Side-chain replacements in a nanobody modelled against a DUF4440 protein

The target is a DUF4440 domain-containing protein from Granulicella.

Target sequence: MLSAADKREIVAVVHGFEDAWAKRDMDAFRAMLTEDCDWVNIVGMHWHGREEVTEMHRVLLEGRYKGVNVHTLSHEESEIAPGVALVVQKSQLDDFTTPDGHLVKGLQNMGIMVLVKRDGKWLIRASENSSIDPRASMKPPAQ

Starting nanobody, numbered sequentially rather than by an antibody scheme: QVQLVESGGGLVQPGRSLRLSCAASGYSFKLFWFAWYRQAPGKQRELVASIDDLGSTDYADSVKGRFTISRDNGKNTVYLQMNSLKPEDTAVYYCNVWVGDYWGQGTQVTVSS

All structures and changes in binding described here are computed predictions, unconfirmed by experiment.

The first variant, S28M/F32Y, leaves the modelled interaction about as strong as before. In the binder's CDR1 loop, Ser28 only grazes the target helix bearing Glu55 and Met56, whereas the longer Met28 lies against both and reaches Glu52. Tyr32 rests on target Met56 just as Phe32 does. The added contact brings no evident net gain, and the starting design remains the incumbent, the best design so far and the parent of the next variant.

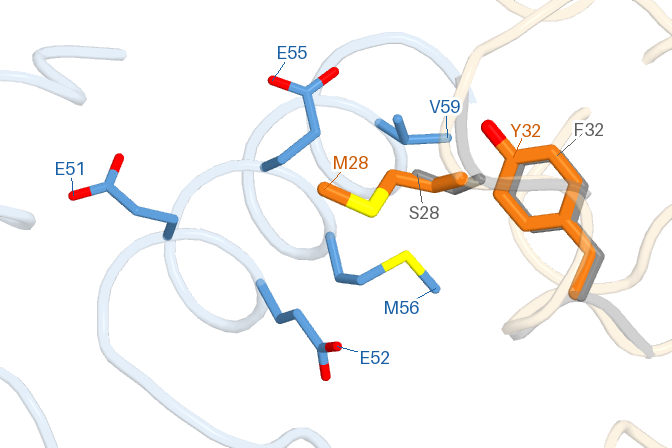
S28M/F32Y beside target Glu52, Glu55 and Met56, with old side chains in gray, new ones in orange and target residues in blue. Throughout, dashed lines are the polar contacts of just the one model drawn; only those that persist from model to model count as bonds in the text.

With W33L/D101W, the modelled interaction becomes much weaker. In the incumbent, Trp33 covers target Val43 and Met45, while Asp101 in CDR3 sits against target Gly63 and Pro99. The variant cannot be placed reliably on the target, so its contacts are unknown and neither replacement can be blamed alone.

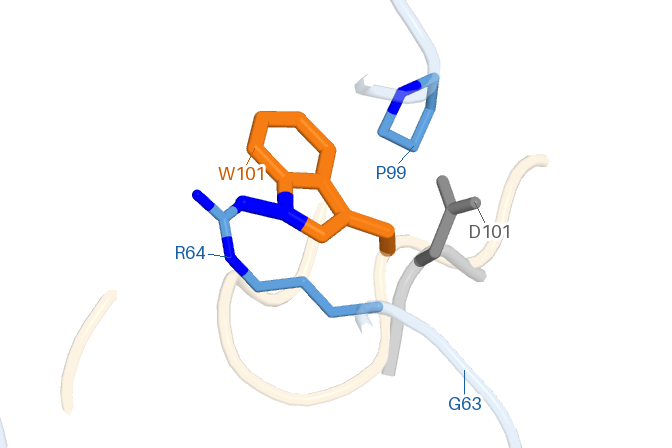
D101W near target Gly63, Arg64 and Pro99.

S28N/F32I/W33Q also greatly weakens the modelled interaction. It removes the binder's aromatic rings from target Met56, Val43 and Met45, and no dependable complex emerges. Polar glutamine is plausibly a poor substitute for tryptophan on so hydrophobic a surface.

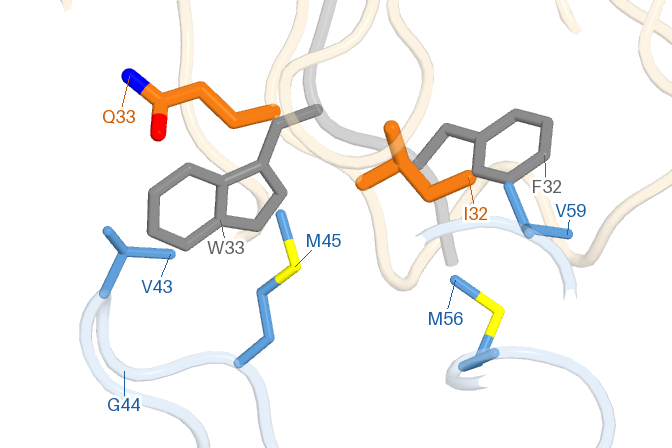
W33Q and F32I with target Val43, Met45 and Met56.

Pairing W33I with G100E gives a far weaker modelled interaction. Binder Gly100 lies at the edge of contact with target Val59, Gly63 and Arg64, and glutamate adds bulk and charge there. The new arrangement is uncertain, but hydrophobicity alone may not replace the broad ring of binder Trp33.

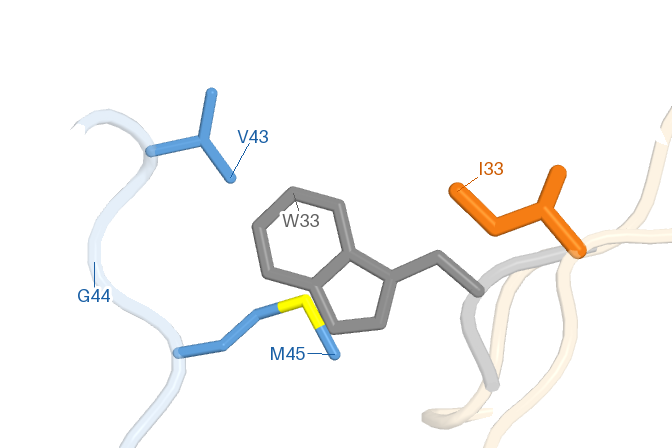
W33I alongside target Val43, Gly44 and Met45.

The modelled interaction weakens with L31R/D101Y. Binder Leu31 touches target Glu52 and Met56; Arg31 forms a salt bridge with Glu52 and reaches target His48, but leaves Met56. Binder Tyr101 meets target Gly63 and Arg64, giving up Pro99. Binder Val99 also loses Met56, so the lost nonpolar contact may outweigh the new ion pair.

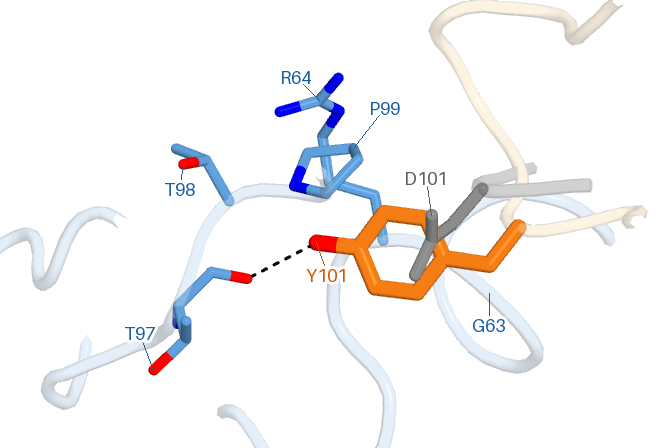
D101Y among target Gly63, Arg64 and Pro99.

F32L/W98I/V99T makes the modelled interaction much weaker. The incumbent's Trp98 lies against target Val43, Met45 and Arg64, and its Val99 nestles among target Met45, Met56, Val59 and Leu60. Threonine would bring a hydroxyl into that oily patch while the other replacements remove rings, although there is no trustworthy structure to confirm this reading.

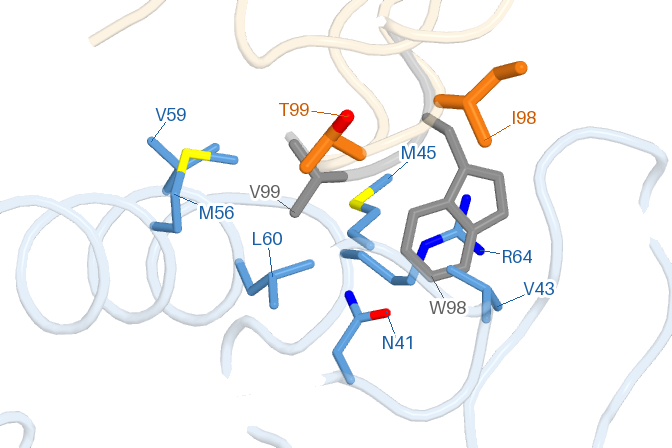
V99T and W98I with target Val43, Met45, Leu60 and Arg64.

For G55S/W98I, the result is a weaker modelled interaction. Binder position 55, in CDR2, makes no lasting contact either way. Ile98 keeps a hydrogen bond from its backbone to target Arg64 but loses the tryptophan's packing. The main-chain pairing with Arg64 moves from binder Val99 to Gly100, and Val99 leaves target Met56. A new hydrogen bond from binder Tyr102 to the backbone of target Val59 apparently fails to compensate.

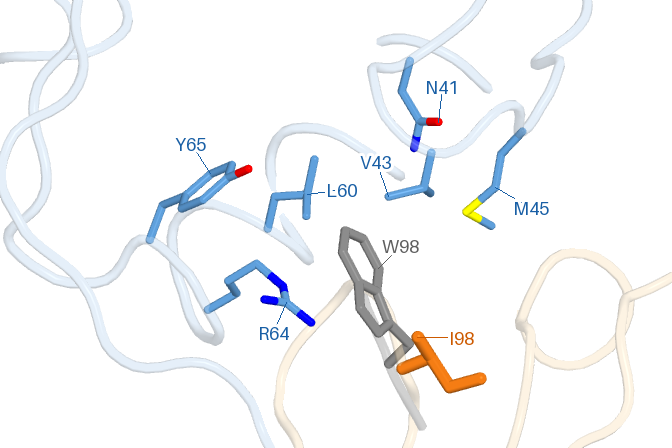
W98I facing target Val43, Met45 and Arg64.

W33L/D101N sharply weakens the modelled interaction, and no reliable placement is found. Asparagine is a much gentler change at binder position 101 than tryptophan, yet the outcome is alike. Suspicion therefore falls on the shared removal of Trp33 from target Val43 and Met45, though both variants also lose the aspartate's charge.

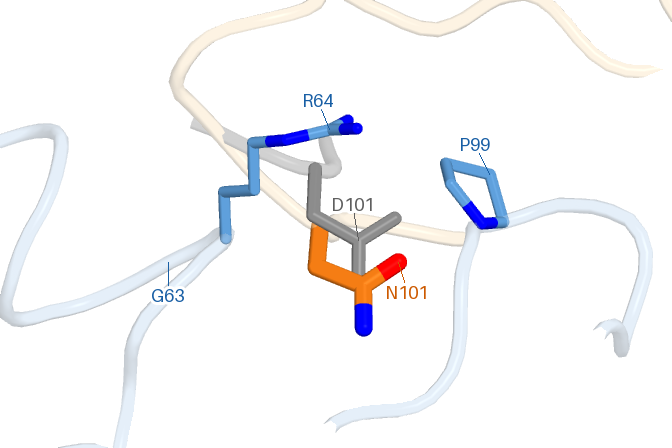
D101N beside target Gly63, Arg64 and Pro99.

With F32Y/G100N, the modelled interaction gets weaker. Binder Tyr32 keeps its contact with target Met56, but Asn100 only brushes target Gly63 and Arg64, and binder Val99 loses Met56. Since tyrosine is tolerated alongside S28M, the polar asparagine is the likelier cause.

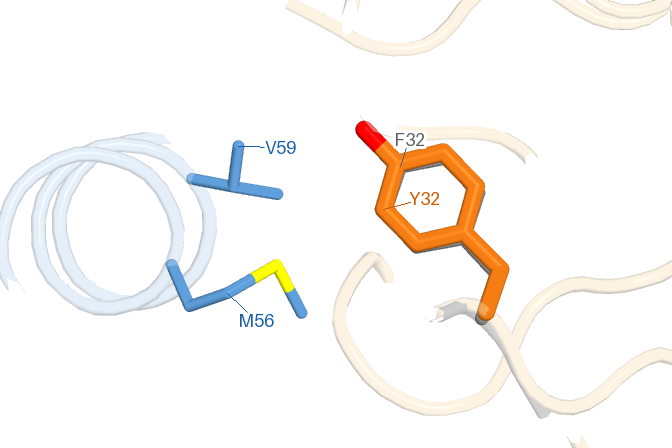
F32Y next to target Met56 and Val59.

L31Y/F32V yields a much weaker modelled interaction. Both original binder residues lean on target Met56, and enlarging one while shrinking the other may spoil their fit around it. The variant's position is too uncertain to show this.

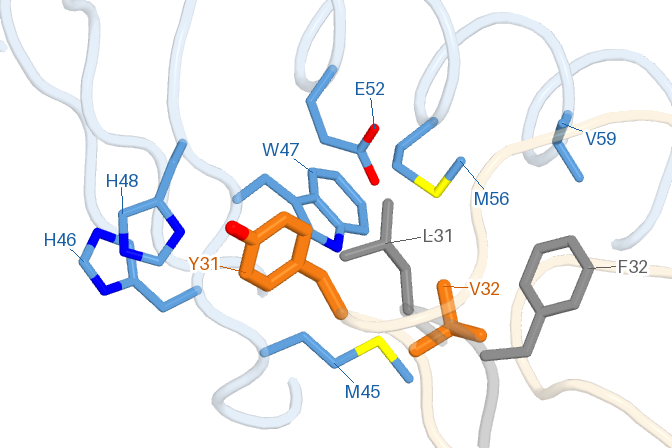
L31Y/F32V with target His48, Glu52 and Met56.

L54E/D58N/W98I leaves the modelled interaction essentially unchanged and is not carried forward. None of the new residues holds a steady contact, and binder Trp33 and Trp103 lose target Val43 and Pro99, respectively. Target Arg64 switches its main-chain partner from binder Val99 to Gly100 and gains a salt bridge with binder Asp101. That bridge may offset the lost packing, although Asp101 also approaches the like-charged target Asp100.

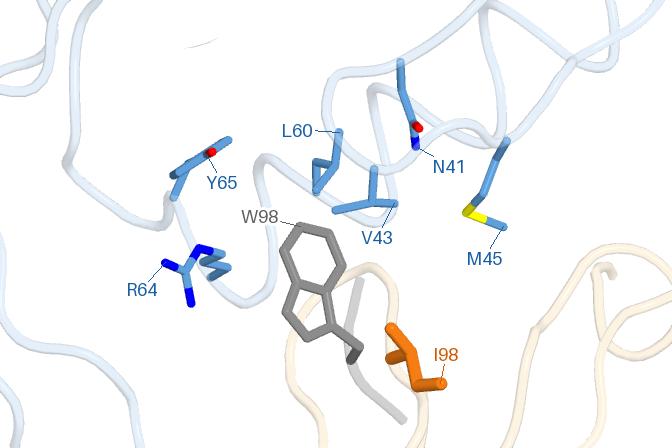
W98I amid target Val43, Met45, Leu60 and Arg64.

S28M/V99F/G100I strengthens the modelled interaction and becomes the incumbent. Binder Met28 settles on target Glu55 and Met56. Phe99 gives up the valine's contacts with target Met56 and Val59, keeps Met45 and Leu60, and extends to Ile42, Val43 and Arg64. Binder Ile100 covers target Val59 and Leu60, as glycine cannot, and takes over the main-chain pairing with Arg64. Nearby, binder Asp101 forms a salt bridge with Arg64, and Tyr102 hydrogen-bonds to the target backbone at Val59 and Gly63. Binder Trp33 and Trp98 lose some contact, but CDR3 as a whole appears to fill the hydrophobic surface better.

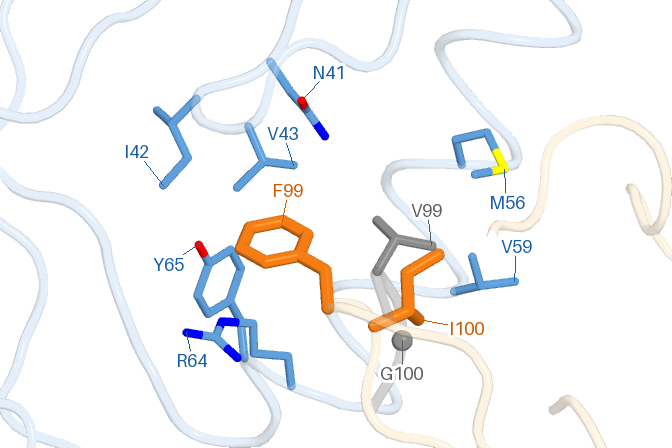
V99F and G100I with target Ile42, Val43, Val59 and Arg64, the old binder superimposed on the new pose.

Adding K30R/L54K makes the modelled interaction stronger, and both replacements are kept. Binder Lys30 scarcely reaches target Glu52, whereas Arg30 forms a salt bridge with it, as suits a longer side chain whose guanidinium group pairs well with a carboxylate. Binder position 54 stays out of steady contact, so the bridge is the likelier explanation, though it is not tested alone.

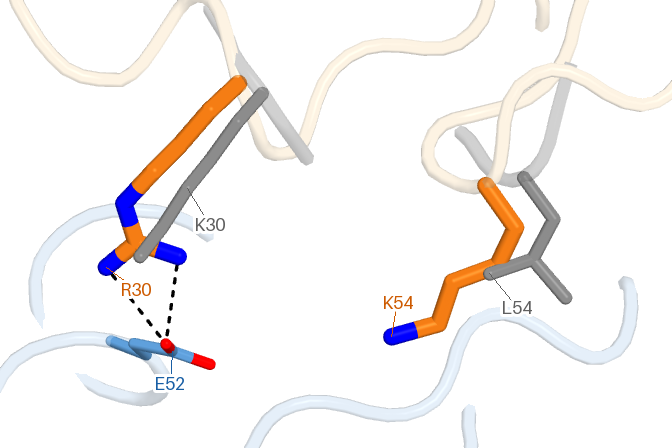
K30R/L54K shown with target Glu52.

The modelled interaction becomes far weaker with R30K/D101K/Y102W. Binder Lys30 loses the salt bridge to target Glu52, and Lys101 puts a positive charge where aspartate paired with target Arg64. Trp102 keeps none of the tyrosine's contacts with target Val59, Glu62 and Gly63, and binder Ile100 loses its main-chain bond. Several polar anchors thus disappear together.

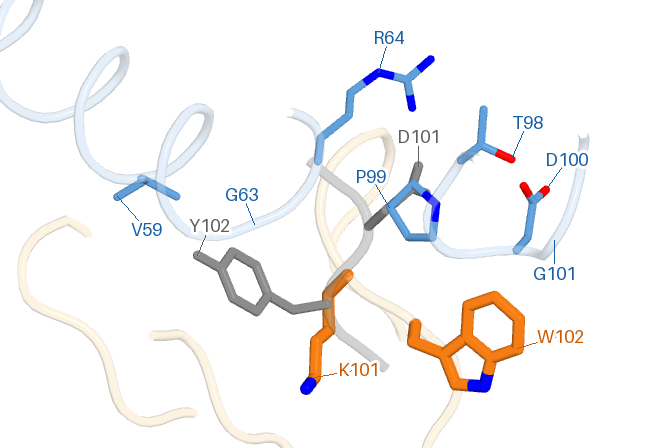
Y102W and D101K near target Val59, Gly63, Arg64 and Pro99.

F99E/Y102M greatly weakens the modelled interaction. Binder Glu99 abandons target Ile42 and Val43 and lies among Met45, Met56 and Leu60, where shielding a charge from water is probably costly. Met102 lacks the tyrosine's hydroxyl and makes no lasting contact. The binder shifts, and its Ile100 loses both target Leu60 and the bond to Arg64.

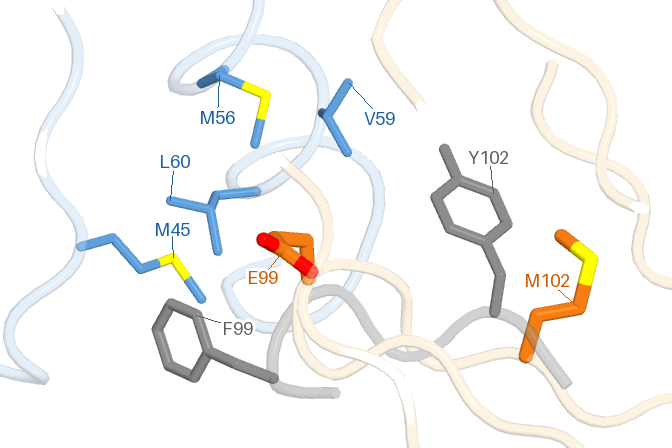
F99E/Y102M with target Met45, Met56, Val59 and Leu60, the old binder overlaid on the new pose.

M28S/F99V/I100G restores three starting residues, and the modelled interaction is much weaker. Binder Ser28 and Gly100 hardly reach the target, and Val99 falls short of target Ile42 and Val43. The binder moves, and its Tyr102 loses the hydrogen bond to target Val59. This supports the value of the three larger side chains as a group.

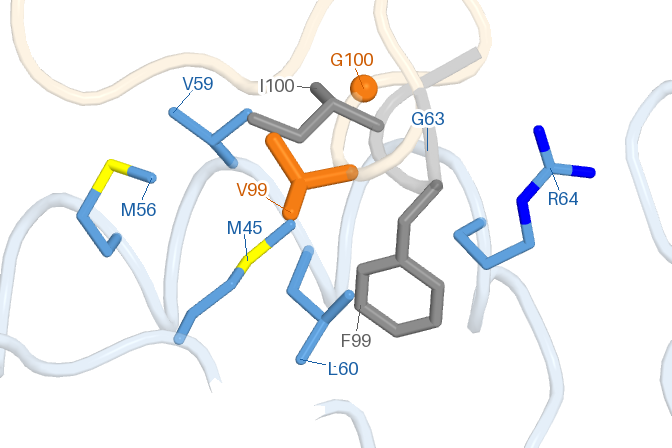
F99V and I100G beside target Met45, Val59, Leu60 and Arg64, the old binder aligned to the new pose.

Y27K/F32Y gives a stronger modelled interaction and takes over as the incumbent. Binder position 27 still touches target Glu55, and position 32 still touches target Met56, so the contacts do not explain the gain. Lysine may suit the acidic face of this helix, but no new salt bridge appears.

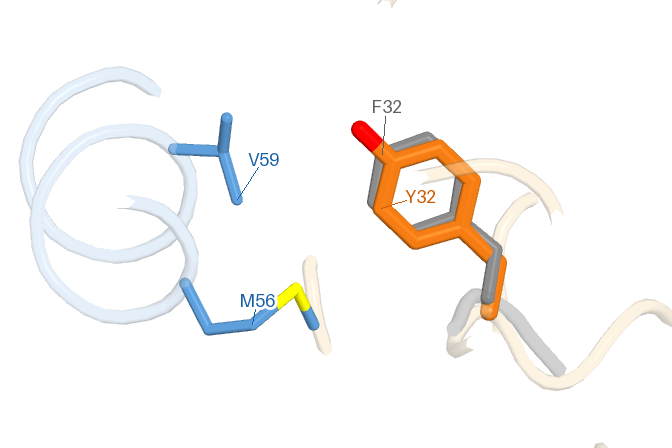
F32Y against target Met56 and Val59.

With F99V/I100G, the modelled interaction weakens, and the incumbent stands. Binder Val99 again misses target Ile42 and Val43, and Gly100 gives up target Val59 and Leu60. The binder shifts, breaking the bond from its Tyr102 to Val59. Because binder Met28 stays in place, the CDR3 pair evidently matters in its own right, although the shares of its two members remain unresolved.

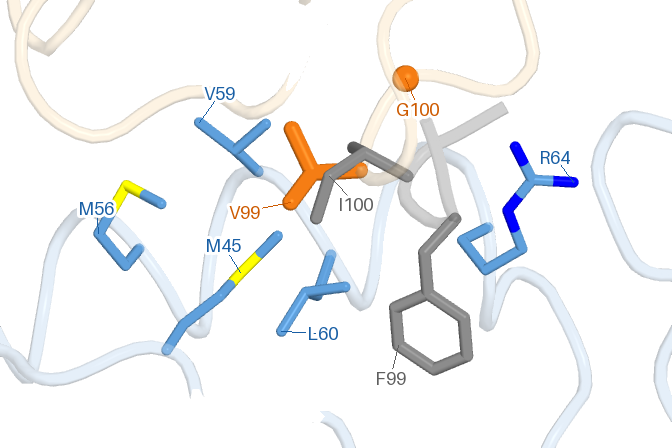
F99V/I100G with target Met45, Val59, Leu60 and Arg64, the old binder superimposed on the new pose.

The best design overall carries Y27K/S28M/K30R/F32Y/L54K/V99F/G100I. Its modelled interaction is much stronger than that of the starting nanobody, and its interface is predicted with confidence.

Final sequence: QVQLVESGGGLVQPGRSLRLSCAASGKMFRLYWFAWYRQAPGKQRELVASIDDKGSTDYADSVKGRFTISRDNGKNTVYLQMNSLKPEDTAVYYCNVWFIDYWGQGTQVTVSS

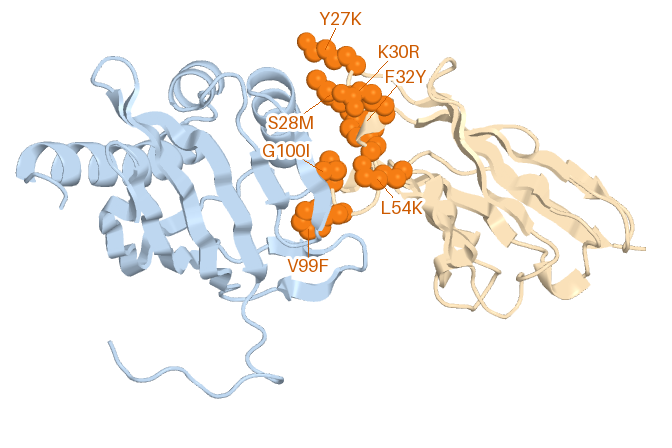
The whole final complex, with the target in pale blue, the binder in pale orange and side chains that differ from the start as orange spheres.

Against this target, the predictions favor a CDR3 that covers the hydrophobic surface formed by target Ile42, Val43, Met45, Val59 and Leu60. An aromatic ring at binder position 99 and a branched aliphatic side chain at 100 do this together, flanked by Trp33 and Trp98, of which the latter appears more replaceable. The main chain of position 100 pairs with target Arg64, aspartate at 101 lies beside that arginine, and tyrosine at 102 bonds to the target backbone. In CDR1, the predictions favor Met28, Leu31 and an aromatic residue at 32 around target Met56, with arginine at 30 for target Glu52 and perhaps lysine at 27 near target Glu55.

The predictions disfavor variants that remove the ring at binder position 32 or 33, put polar or charged side chains at 99 or 100, or replace Leu31, Asp101 or Tyr102. Each of these cautions is inferred from replacements made in combination.